Editing a minibinder against ribosome maturation factor RimP

The target, RimP from Marispirochaeta: MADSSPDCMKEGTGISPELESTVDIIQGMGFSVVEAQCRPVKGSVQVVIYIYSSEGVSLDDCTKVYRTVMPRLEVALDSRDISLEISSPGISRNIKFFREFAIFTGRRIRVLTEDSSEWVQGDLIHADDDEIVLTVGDGERRYGRAEIVKAKISEG

The starting binder, 94 residues: PSRREVVERLRRLVREFYEEKGLSEDLAERKTEEFVEEIEEVARDAEDWEDFKNRFFEYNQKRGRGRINLMVQLKAKNEEELAEIIEELIRVRQ

This is the structural model for those sequences.
């Protein structure tokens, strides 16, 4: 309890309530939103949004999202001074919020549970609000929300 | 145009970008030099503007850096001019 690893699963959704309408817009453009958070920083508002697509995200995709979202944020956040960052997560992303598993369904992932010292790697075939299911070898492994301590997208 | 002239066009574009963001004179100068240097590095191996964009994205994605955000913002405001400069930079990159 003294230190928690930044790679551990976190409480919450990773989506600031103020950004829910912005997330809806981005999803309407055809992207998943992995994370969308805002915070005040020295008289401005910092907004960081990570977008994802199973077909890949390009610099042009990020630019289009930026152009669409920026003018709306000034209204949504009632601020003239917004620092907006649009990016895509890296291939070796630590999964931080349970909600993210649904976005990455179809990907190969690794999970670490509270009662094991060994990572389990498999294809993520199902995710909902309560649990995920991986294929591991010839079988299926089911993990509940509270069992997972760490998770990561696998490269291989 | 000479390589020096093209790089100076890039520096002016990037400098104006940072000044619009409100950075102090000293900080804007340092940040401009850093960003321009990275752009030149990526352009060294790029074939054209489309290839540059892909290489820039991959370079920064793999390193976990926030430079993608800066390029997105620069591109969103200045795409035609930026594309022209990068194409020229690729042509004269000796």
């Amino acid at each position: 309890m003294a230190d928690s690893s930044p790679d551990c699963m976190k409480e919450g959704t990773g989506i600031s309530p103020e950004l829910e309408s912005t997330v809806d817009i981005i999803q309407g453009m055809g992207f998943s939103v992995v994370e969308a958070q805002c915070r005040p920083v020295k008289g401005s508002v910092q907004v960081v949004i990570y977008i994802y697509s199973s077909e890949g995200v390009s610099l042009d995709d990020c630019t289009k999202v930026y152009r669409t979202v920026m003018p709306r944020l000034e209204v949504a956040l009632d601020s003239r001074d917004i620092s907006l960052e649009i990016s895509s997560p890296g291939i070796s992303r630590n999964i931080k919020f349970f909600r993210e598993f649904a976005i990455f369904t179809g990907r190969r992932i690794r999970v670490l549970t509270e009662d094991s010292s060994e990572w389990v790697q498999g294809d993520l075939i199902h995710a909902d609000d309560d649990e995920i299911v991986l294929t591991v070898g010839d079988g299926e492994r089911r993990y509940g929300r509270a069992e997972i301590v760490k998770a990561k997208i696998s490269e291989g | 145009p000479s390589r020096r002239e093209v790089v100076e066009r890039l520096r002016r574009l990037v400098r104006e970008f940072y000044e619009e963001k409100g950075l102090s004179e000293d900080l804007a100068e340092r940040k401009t030099e850093e960003f321009v240097e990275e752009i030149e590095e990526v352009a060294r191996d790029a074939e054209d503007w489309e290839d540059f964009k892909n290489r820039f994205f991959e370079y920064n994605q793999k390193r976990g850096r926030g430079r993608i955000n800066l390029m997105v913002q620069l591109k969103a405001k200045n795409e035609e001019e930026l594309a022209e400069i990068i194409e020229e930079l690729i042509r004269v990159r000796q």

The site has two parts. A target helix presents Leu59, Cys62, Thr63 and Tyr66, flanked by the opposite charges of Asp60 and Arg67. Beside it, a strand runs from Leu84 to Ser87 and leads into a loop, Ser88 to Gly90. The binder meets this surface with its third and fourth helices and the start of its fifth.

All structures and binding effects here are computed predictions rather than measurements. Each design is made from the best one so far, called the template, and every edit is to the binder.

Design 1. K31R changes helix 2 and N78A changes a loop; neither old residue keeps steady contact with the target. The pair is predicted to strengthen binding and enters the template. The new side chains make no steady contact either, and binder Gln73, Lys75 and Ala76 lose hydrogen bonds to the target, so the contacts do not explain the gain.

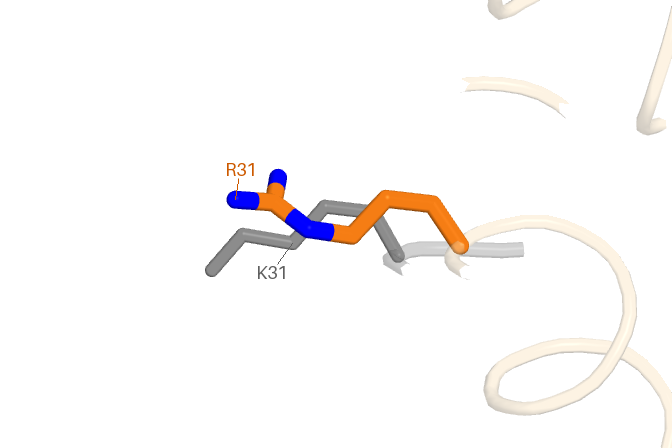
K31R, with no target residue near enough to draw; close-ups show the old side chain in gray, the new one in orange and target residues in blue. These views use one predicted model apiece and draw its polar contacts as dashes; a bond that most other predictions lack is treated as absent in the text.

Design 2. F57N replaces a helix 3 ring lying against target Val57, Ser58 and Leu59, while M71Q replaces a helix 4 methionine that also meets Leu59. On this prediction, the edits would make binding much weaker, and the template stays. The binder can no longer be placed reliably. Polar amides probably make a poor cover for the hydrophobic leucine, though either edit could be responsible.

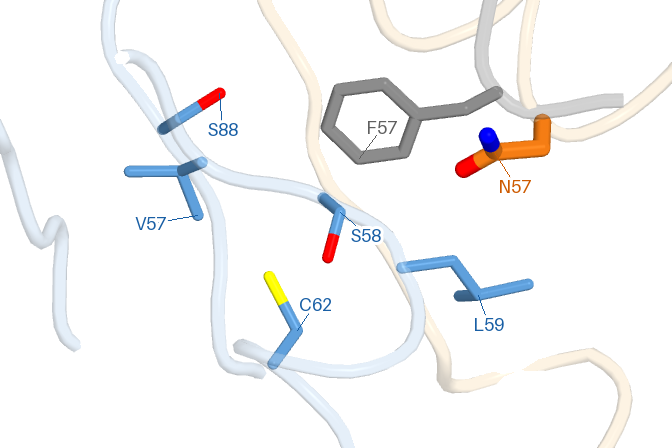
F57N beside target Val57, Ser58, Leu59, Cys62 and Ser88.

Design 3. K53Y and K75R alter lysines on helices 3 and 4 that both rest on target Leu59 and form salt bridges with Asp60. Carrying these edits, the binder is expected to attach far less firmly, so neither is kept. No dependable binding geometry emerges. Tyrosine gives up a positive charge, while arginine keeps it in a longer, broader group; lost attraction and poor fit are both plausible causes.

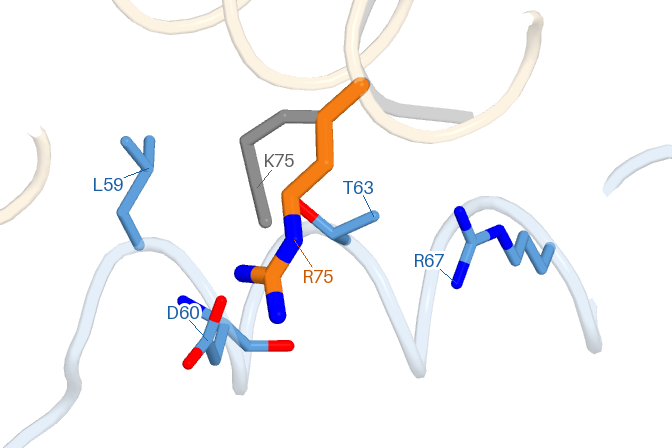
K75R laid onto the template's pose, with target Leu59, Asp60, Thr63 and Arg67.

Design 4. V72W changes the helix 4 valine seated against target Cys62 and Tyr66. E79A changes a helix 5 glutamate that pairs with target Arg67 and lies near the like-charged Asp60. The binder with both edits is predicted to underperform the template badly and is set aside. Its position on the target is uncertain. Tryptophan may be too bulky for the valine's space, and alanine cannot form the salt bridge.

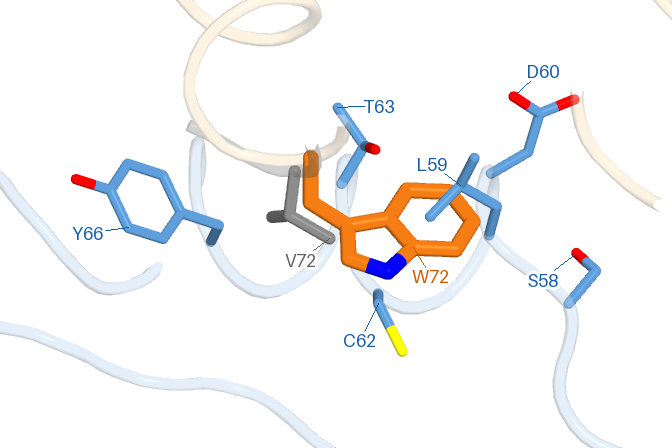
V72W laid onto the template's pose, near target Leu59, Cys62, Thr63 and Tyr66.

Design 5. E38A in helix 2 and F52W in helix 3 replace residues with no lasting target contact. Incorporating them is predicted to boost affinity, and both join the template. Neither new residue engages the target. Alanine favors helices and tryptophan might improve packing within the binder, but an effect through the fold is only a guess.

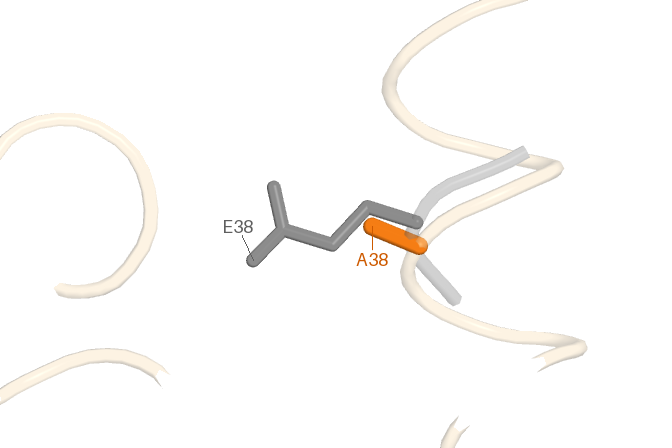
E38A, with no target residue close enough to show.

Design 6. Q61L replaces a helix 3 glutamine that grazes target Ser88, and Q73I replaces a helix 4 glutamine lying against target Tyr66. The pair weakens modelled binding and is dropped. Leu61 brushes target Ser87 and Ser88, and Ile73 still meets Tyr66. Since packing changes little, the cost may lie in removing hydrogen-bonding groups near the target's backbone.

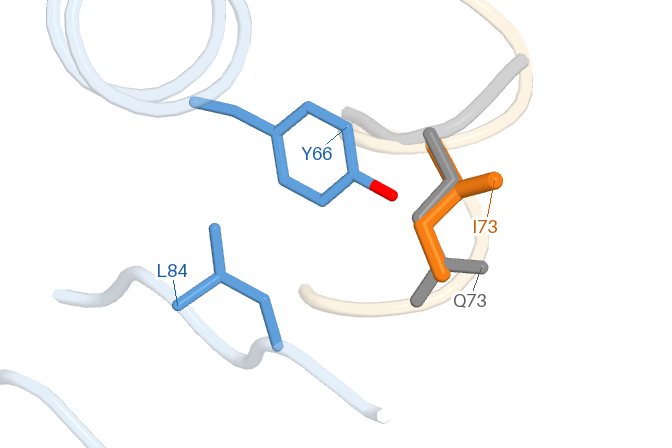
Q73I beside target Tyr66 and Leu84.

Design 7. F56I changes a helix 3 phenylalanine that only just reaches target Leu59. On this prediction, the edit would make binding weaker, so Phe56 stays. Isoleucine keeps the faint contact, and binder Gln73 and Lys75 even regain hydrogen bonds, to the target's Leu84 backbone and Thr63 respectively. These contacts do not account for the loss; perhaps the ring supports neighboring binder side chains.

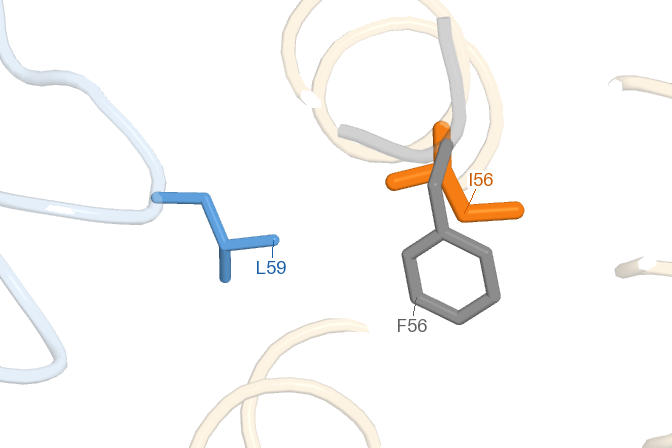
F56I next to target Leu59.

Design 8. R65H replaces a loop arginine hydrogen-bonded to the backbone of target Ser88, and A76E replaces a helix 4 alanine touching target Tyr66. Carrying both, the binder is expected to attach much less firmly, and the template stands. His65 meets target Tyr50 and hydrogen-bonds to Ser87, Glu76 touches target Tyr66 and Arg67, and binder Gln61 reaches Pro89 and Gly90. However, the Ser88 bond is gone, as is the backbone hydrogen bond between binder Lys75 and target Arg67. Those losses may outweigh the new contacts.

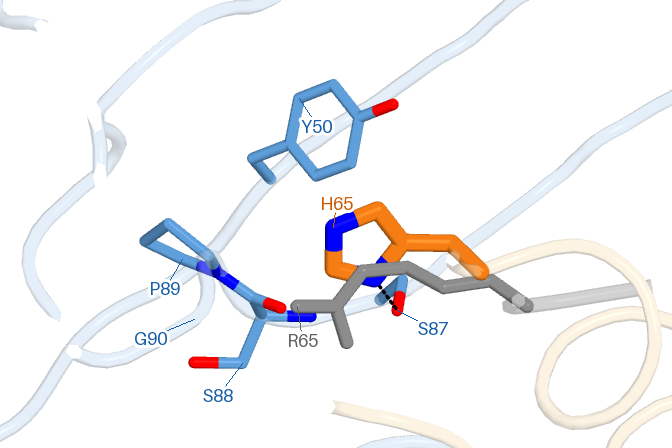
R65H with target Tyr50, Ser87, Ser88, Pro89 and Gly90.

Design 9. A76V alone enlarges that alanine beside target Tyr66. The binder with this edit roughly matches the template in predicted binding, so Ala76 is retained. Valine touches target Tyr66 and Arg67, and binder Arg65 settles against target Ser87. The position seems to accept a little more bulk without benefiting from it.

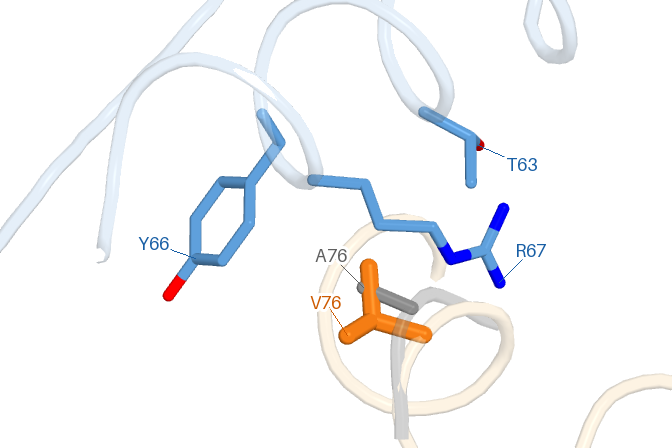
A76V near target Thr63, Tyr66 and Arg67.

Design 10. E50K reverses a negative charge on helix 3 near target Asp60, while K53Y replaces the lysine that bridges to Asp60 and lies along Leu59. Incorporating the pair is predicted to reduce affinity sharply, and it is discarded. No convincing placement is found. Although lysine at position 50 should suit a nearby aspartate, it apparently cannot stand in for Lys53. Both designs containing K53Y fare badly, which casts suspicion on that edit without isolating it.

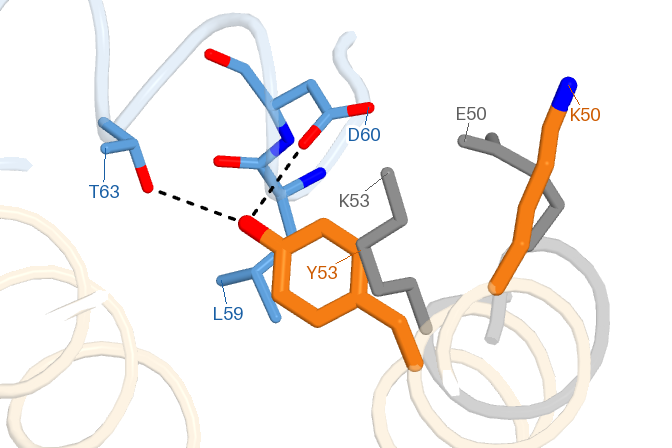
K53Y and E50K with target Leu59, Asp60 and Thr63.

Design 11. N69P replaces an asparagine near the start of helix 4 that hydrogen-bonds to target Glu85 and Ser87. The edit strengthens predicted binding and is carried forward. Proline rests against the same two residues without those bonds, while binder Gln61 now lies against target Pro89 and Gly90 and hydrogen-bonds to the Pro89 backbone. Proline often suits the first turn of a helix, and its rigidity may hold this region in a shape that fits the target.

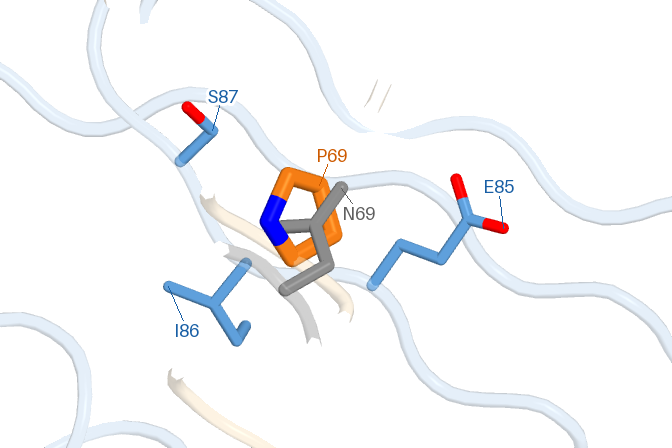
N69P against target Glu85, Ile86 and Ser87.

Design 12. M71A shortens the side chain on target Leu59, and V72L lengthens the one on target Cys62 and Tyr66. On this prediction, the edits would make binding far weaker, and the template is unchanged. The complex is too uncertain to read contacts from. Alanine may leave a gap, leucine may crowd its neighbors, or both.

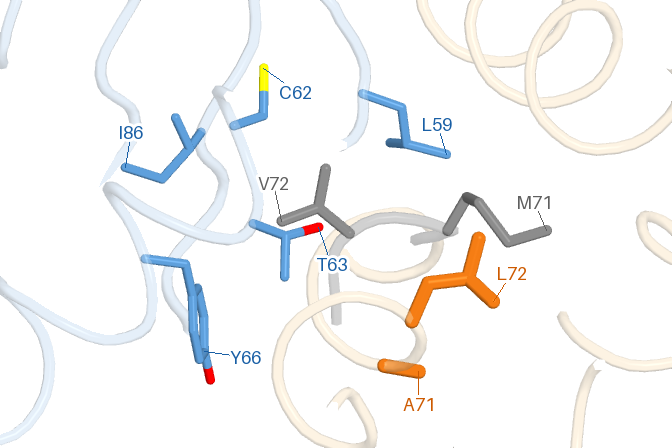
V72L and M71A among target Leu59, Cys62, Thr63, Tyr66 and Ile86.

Design 13. E79W alone replaces the glutamate that sits near target Asp60 and pairs with target Arg67. Carrying it, the binder is expected to attach far less firmly, so Glu79 remains. No trustworthy arrangement results. The salt bridge probably matters more than any repulsion from Asp60, a reading that also fits the design containing E79A, although tryptophan's bulk could add to the harm.

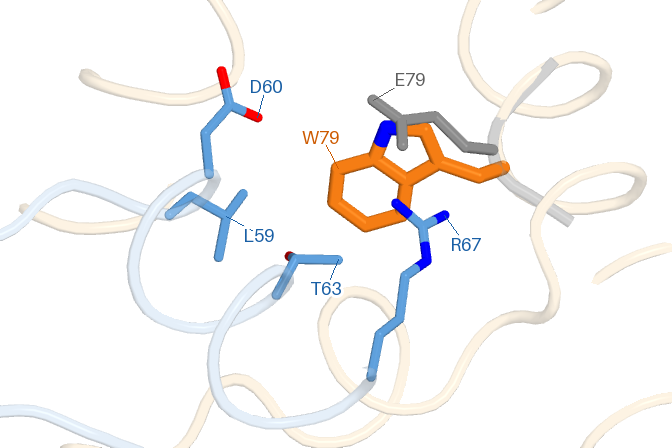
E79W laid onto the template's pose, with target Leu59, Asp60, Thr63 and Arg67.

Design 14. M71W and Q73Y bring aromatic rings to helix 4, where Met71 touches target Leu59 and Gln73 meets target Tyr66 and hydrogen-bonds to the Leu84 backbone. The binder with these edits falls far below the template in computed binding and is not kept. It has no well-defined position on the target. The rings may not fit along this helix, and tyrosine may be unable to reproduce the glutamine's bond.

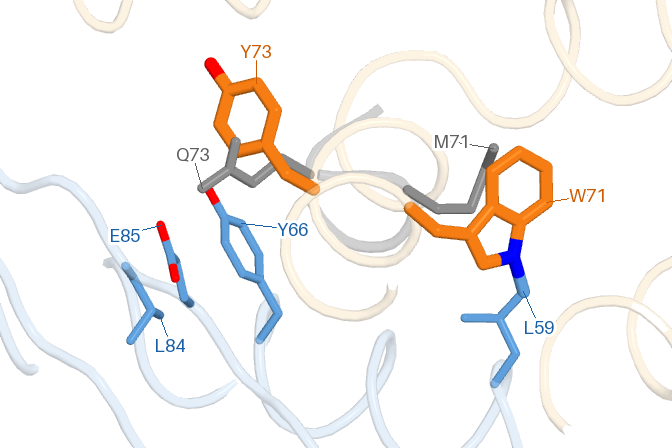
Q73Y and M71W with target Leu59, Tyr66, Leu84 and Glu85.

Design 15. I68D puts a charge in place of a helix 4 isoleucine resting on target Ser87. Incorporating it is predicted to reduce affinity, and Ile68 stays. Aspartate finds no steady partner and the binder shifts: its own Arg67 reaches target Val57, Ser58 and Leu59, while its Lys53 loses the salt bridge to Asp60. The isoleucine's packing probably helps keep the binder aligned.

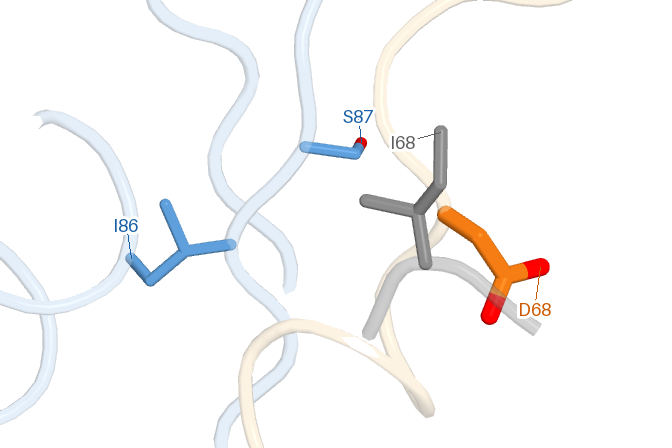
I68D beside target Ile86 and Ser87.

The best overall is design 11, which carries K31R, E38A, F52W, N69P and N78A. It is predicted to bind far better than the starting binder, with a confidently modelled interface.

Its sequence: PSRREVVERLRRLVREFYEEKGLSEDLAERRTEEFVEAIEEVARDAEDWEDWKNRFFEYNQKRGRGRIPLMVQLKAKAEEELAEIIEELIRVRQ

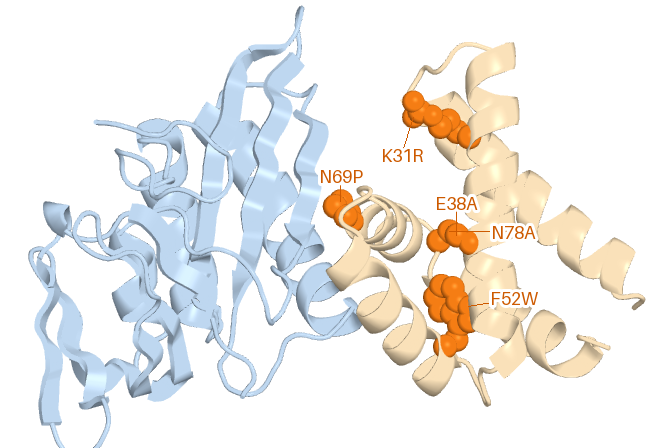
The final complex, with the target in pale blue, the binder in pale orange and side chains that differ from the start as orange spheres.

Against this target, the predictions favor a closely fitted hydrophobic center: binder Phe57 and Met71 over target Leu59, and a compact Val72 against Cys62 and Tyr66. Around it they favor complementary charges, with binder Lys53 and Lys75 facing target Asp60, and Glu79 facing target Arg67. Along the target's strand and loop, they favor nonpolar Ile68 and rigid Pro69, with Gln61 and Gln73 offering hydrogen bonds to the backbone. Phe56 is worth keeping, position 76 accepts alanine or valine, and edits away from the interface can help.

They disfavor aspartate at position 68 and tryptophan at 79. On the less specific evidence of paired edits, they also advise against making the center polar, resizing residues 71 to 73, or giving up the lysine salt bridges.